The starting design was a nanobody set against the UPF0180 protein BCAH820_1484 from Bacillus cereus.

Target: MARIGVENSLTDVQQALKQQGHEVVTLNSEQDAQGCDCCVVTGQDSNMMGIADASIKGSVITAHGLTTDDICQQVESRT

Starting nanobody: EVQLLESGGGEVQPGGSLRLSCAASGFTVSSNNMHWYRQAPGKQREWVSTIWSSGSTYYASSVKGRFTISRDNAKNTLYLQMSSLRAEDTAVYYCAKPKSDYYSGEISYYWGQGTLVTVKP

In silico complex, binder last:
Amino acid sequence: MARIGVENSLTDVQQALKQQGHEVVTLNSEQDAQGCDCCVVTGQDSNMMGIADASIKGSVITAHGLTTDDICQQVESRT
Amino acid sequence: EVQLLESGGGEVQPGGSLRLSCAASGFTVSSNNMHWYRQAPGKQREWVSTIWSSGSTYYASSVKGRFTISRDNAKNTLYLQMSSLRAEDTAVYYCAKPKSDYYSGEISYYWGQGTLVTVKP
């Protein structure tokens, strides 16, 4: 069980991670990423939304081109 | 149906300014994270700027201090104010919105058709 920040547009990812037993934090700003073990954003570059500056505890998964299942597997491997 | 229509591009001299607009329909700009990207001829599309739904803004290092992203909620329009333009800013500029409906598909953006900015020496 981990605390996962997920960009607000990624509703299917949020639901899938909750079903796997993770605590999901919806990201409506970069500040919501503080305290998360891992963050998932739609972009192609982890720096483009300011998440790397705000989330010092965990990694950022850039979800562009990935499916929901791909993202869930990456979250599991990193938590 | 989501639509994004960019405008405001054109030719300018180095040091000039332009304001790009992205008229949105089918969704509310202020409820979404919105982005500007650009693509120079023969290059990959590159990120320029982001505005979070909260209003927080971020910029690529190559444009920081020269470009300002903003939005007008009454007009449902995203803007990019560009100043101190340089030859390397020549590109087709696109606005982008993350897709929220991707079921078994890949996560991606809706894109506009783009507006051309040419900075001539």

All structures and binding outcomes here were computed rather than measured. Numbering runs sequentially along each chain, without an antibody scheme.

In the binder's CDR2 loop, W52 lay across target L27 to E30, M49 and I51, while S56 and Y58 hydrogen-bonded to target E30. In CDR3, I107 nestled against target L10, T42, A63 and I71, with Y109 also touching T42. Binder H35, Y37 and W47 gathered around target M48.

## Round 1: Y58T

With Y58T installed, the nanobody was predicted to be a superior binder. The smaller threonine lost tyrosine's hydrogen bond to target E30 but still touched E30, M49 and G50, and it bonded to the M49 backbone. Binder H35 and Y37 left target M48 for hydrogen bonds to N47 and Q44 respectively, suggesting that this face had settled differently. This became the running best.

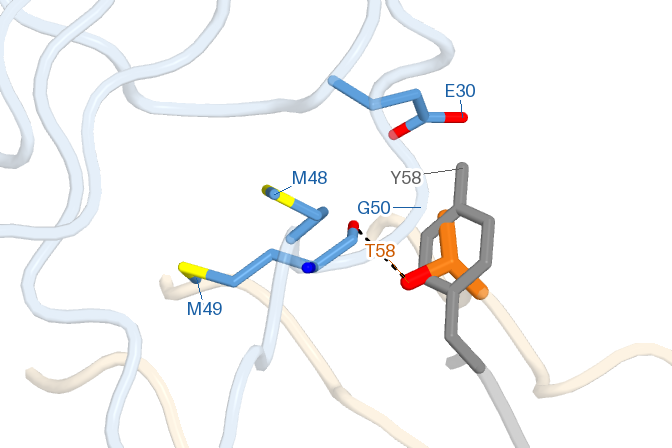
Y58T beside target E30, M48, M49 and G50, with the old side chain gray, the new one orange and target residues blue. The close-ups each come from a single predicted structure, whose polar contacts are dashed; the text goes by what most predictions agree on, which may be fewer bonds.

## Round 2: G105H

For the G105H variant, predicted binding stayed about level. This CDR3 glycine only grazed target L66 to T68, and histidine likewise just brushed L66 and T67. The change was set aside.

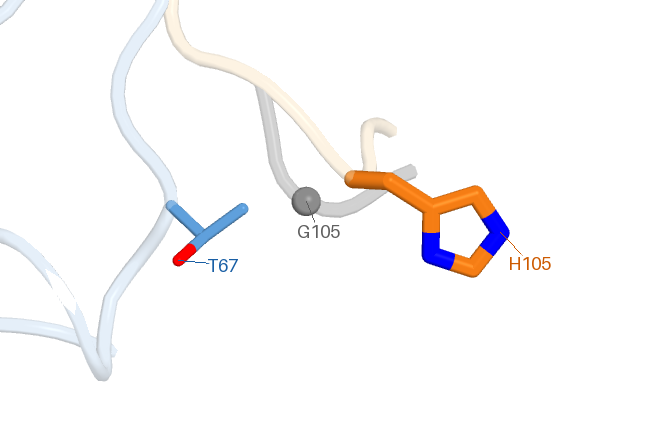
G105H near target T67.

## Round 3: Y102H

The short version for Y102H: likely no change in modelled binding. Histidine kept the CDR3 tyrosine's contact with target D12 and added a hydrogen bond to it, without evident benefit. Tyrosine stayed.

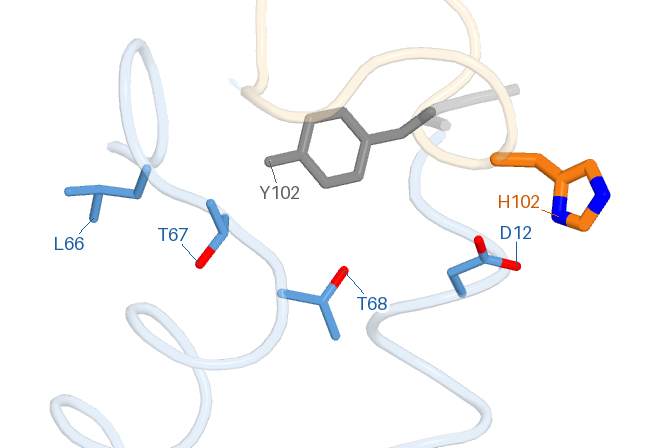
Y102H with target D12, L66, T67 and T68.

## Round 4: S56R+T58Y+I107S

With S56R+T58Y+I107S in place, the design was predicted to be far inferior, and it could not be placed reliably on the target. Binder S56 and T58 had both engaged target E30, while I107 had covered the patch around target L10. Crowding in CDR2 or lost hydrophobic contact could be responsible. None of the changes was kept.

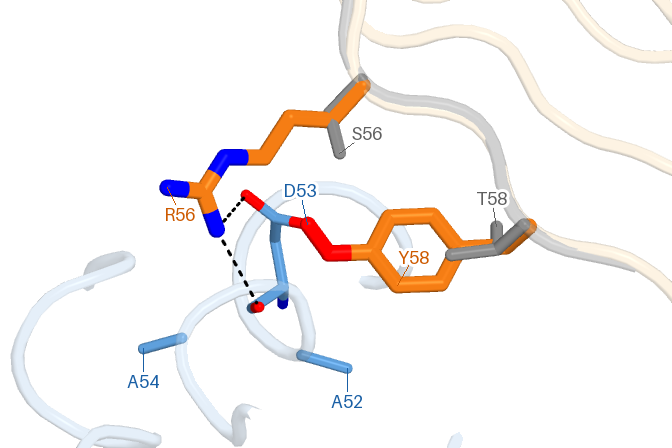
T58Y and S56R near target A52, D53 and A54, with the old binder laid onto the new pose.

## Round 5: I107L

For I107L, computed binding deteriorated. Isoleucine had rested against target L10, T42, A63 and H64, whereas leucine retained only the A63 contact and a backbone hydrogen bond to H64. The two are isomers, so this patch seems to prefer isoleucine's branch close to the backbone. I107 stayed.

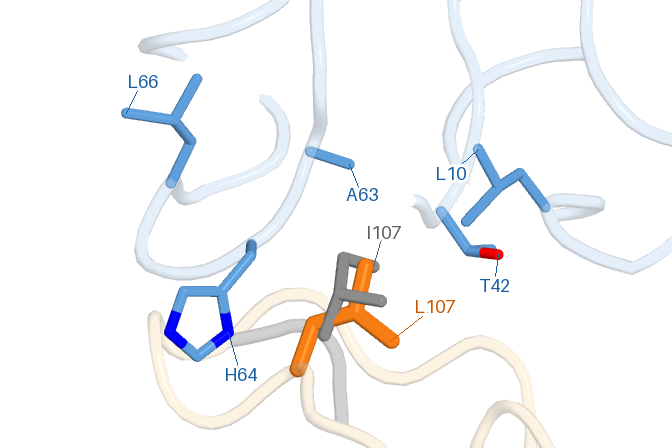
I107L among target L10, T42, A63, H64 and L66.

## Round 6: S53N+K99E+S108Y

The short version for S53N+K99E+S108Y: better predicted binding. Binder S53 had hardly reached target N8, and the longer asparagine hydrogen-bonded to it. Position 99 had no lasting target contact either way, and 108 went from skimming target Q44 to skimming H64. The new bond is a plausible explanation, but no change was tested alone. All three entered the running best.

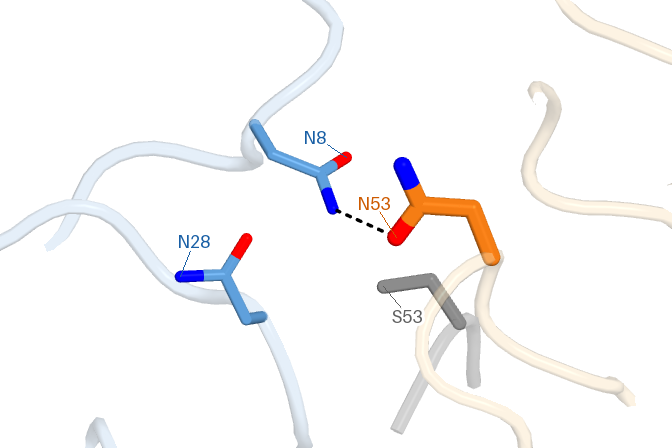
S53N beside target N8 and N28.

## Round 7: G105H

With G105H installed on this new background, the model gave an equivalent binder. Histidine now hydrogen-bonded to target D12, where glycine had only brushed L66 and T67. Losses elsewhere, including binder P98 against target T42, may have offset that bond. The change was dropped.

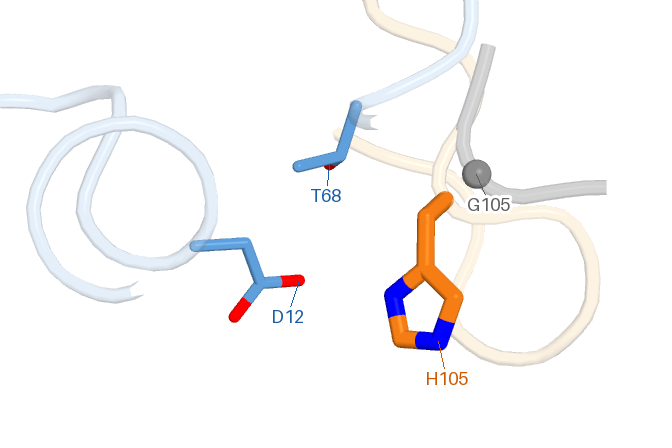
G105H with target D12 and T68.

## Round 8: G105T

For the G105T variant, predicted binding improved. Threonine, like glycine, scarcely met target L66 and T67. However, binder D101 gained contact with target L10 and hydrogen bonds to the T11 and D12 backbone. Threonine restricts a backbone more than glycine does, so it may have helped indirectly by shaping CDR3. It joined the running best.

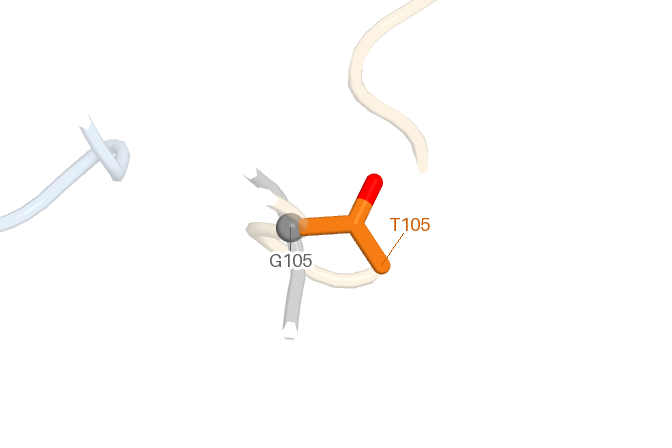
G105T, with no target residue close enough to be drawn.

## Round 9: Y109T

In short, Y109T was expected to bind far worse. Tyrosine had lain along target T42, G43 and Q44 and hydrogen-bonded to T42 and N47. Threonine made only glancing contact with T42 and H64, apparently too short to replace the ring despite having its own hydroxyl. Y109 was retained.

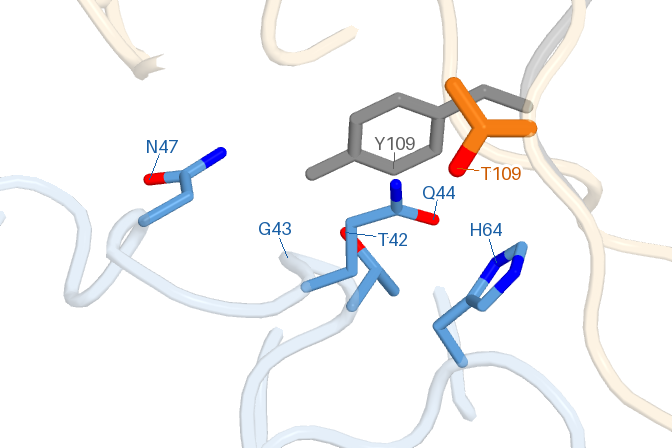
Y109T with target T42, G43, Q44, N47 and H64.

## Round 10: N53K+T58Y+S104V

Carrying N53K+T58Y+S104V, the nanobody was modelled as a much poorer binder, with no dependable placement. Previously, binder N53 had hydrogen-bonded to target N8 and N28, T58 to target M49, and the S104 backbone to target D12. The larger CDR2 side chains may have fitted badly, though the effects cannot be separated. The running best stood.

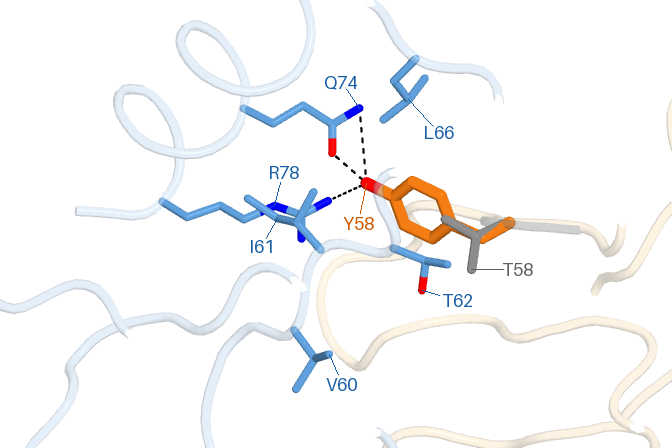
T58Y near target V60, I61, T62, L66, Q74 and R78, with the old binder laid onto the new pose.

## Round 11: V29I+S56R+D101S

For V29I+S56R+D101S, predicted binding fell sharply and the pose became uncertain. Binder V29 had made no consistent contact, but S56 had bonded to target E30, and D101 to the target backbone from T11 to V13. S56R also featured in round 4, which casts suspicion on the bulky arginine without isolating it. The set was discarded.

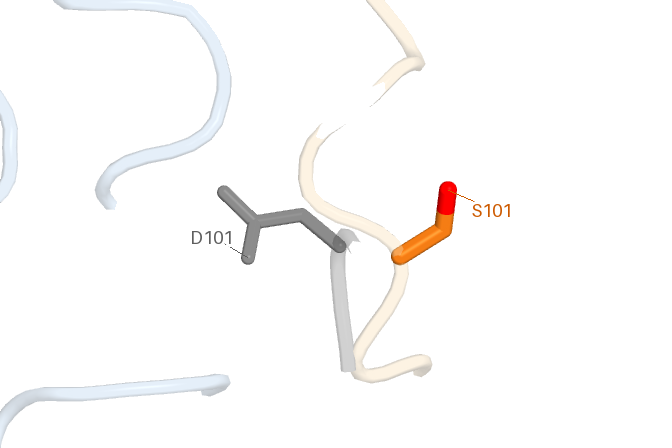
D101S with the old binder laid onto the new pose and no target residue close enough to be drawn.

## Round 12: D101S

The short version for D101S alone: worse computed binding. Aspartate had touched target L10 and D12 and bonded to the backbone of T11, D12 and V13, whereas serine held no steady contact. Those three residues begin a helix, where exposed backbone NH groups suit a carboxylate, probably outweighing repulsion from target D12. The drop was milder than in round 11, suggesting that the other changes there added harm. D101 stayed.

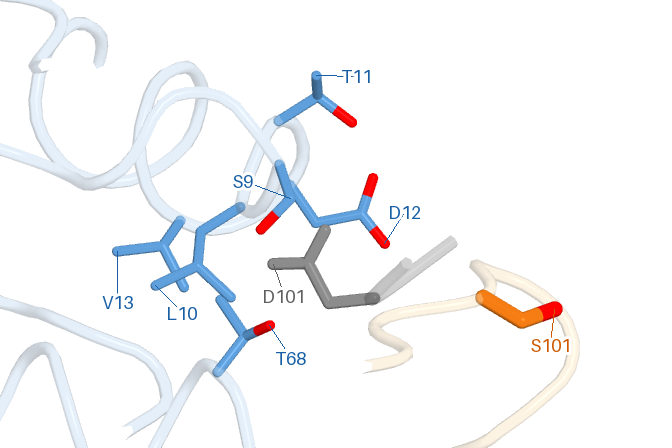
D101S beside target S9 to V13 and T68.

## Round 13: W52H+P98D+S104V

With W52H+P98D+S104V installed, the prediction was a far inferior binder whose position could not be trusted. Binder W52 had spanned target L27 to E30, M49 and I51, P98 had touched target T42, and S104 had bonded to target D12. Shrinking the broad ring or losing proline's rigidity could each have hurt, and S104V could not be excluded. None was carried forward.

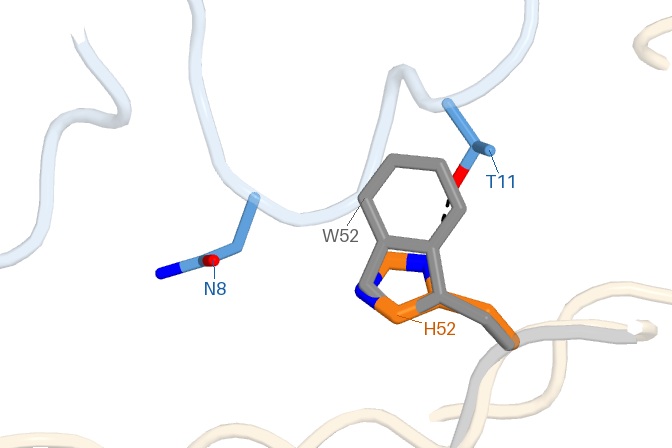
W52H near target N8 and T11, with the old binder laid onto the new pose.

## Round 14: D101N

For the D101N variant, modelled binding deteriorated greatly, leaving no reliable pose. Asparagine has nearly aspartate's shape but is neutral and swaps an acceptor oxygen for a donor group, which probably suits the target's T11 to V13 backbone poorly. The contacts do not explain why it fared worse than serine. D101 was kept.

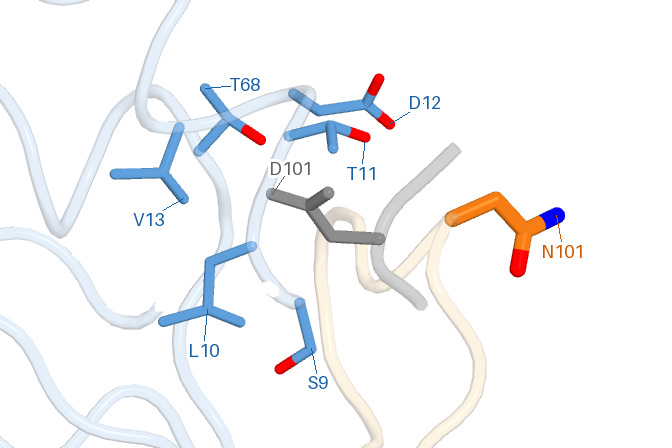
D101N beside target S9 to V13 and T68.

## What the predictions favor

The best design came from round 8. It carried S53N+Y58T+K99E+G105T+S108Y and was predicted to bind far better than the start, with a confidently modelled interface.

Final nanobody: EVQLLESGGGEVQPGGSLRLSCAASGFTVSSNNMHWYRQAPGKQREWVSTIWNSGSTTYASSVKGRFTISRDNAKNTLYLQMSSLRAEDTAVYYCAKPESDYYSTEIYYYWGQGTLVTVKP

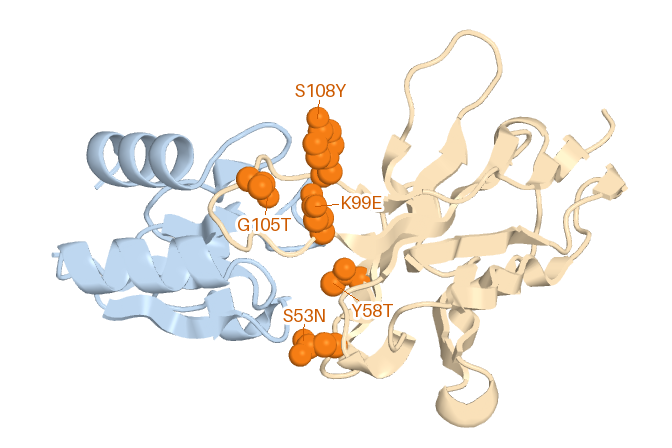
The final complex, with the target pale blue, the binder pale orange and side chains that differ from the start as orange spheres.

In CDR3, the predictions favor aspartate at 101 to cap the target helix beginning at T11, isoleucine at 107 against target L10, T42 and A63, and tyrosine at 109 reaching along target T42 to Q44 and over to N47. They also favor threonine at 105, perhaps for loop shape, where histidine brought no gain.

In CDR2, they prefer a compact threonine to tyrosine at 58, next to target M49. The contacts also support a broad aromatic at 52, an amide at 53 for target N8 and N28, and a small hydroxyl side chain at 56 for target E30, although these three positions were only changed in combinations.

The predictions argue against removing the carboxylate at binder 101, moving the branch at 107 or shortening 109 and, more tentatively, against long basic side chains at 53 and 56.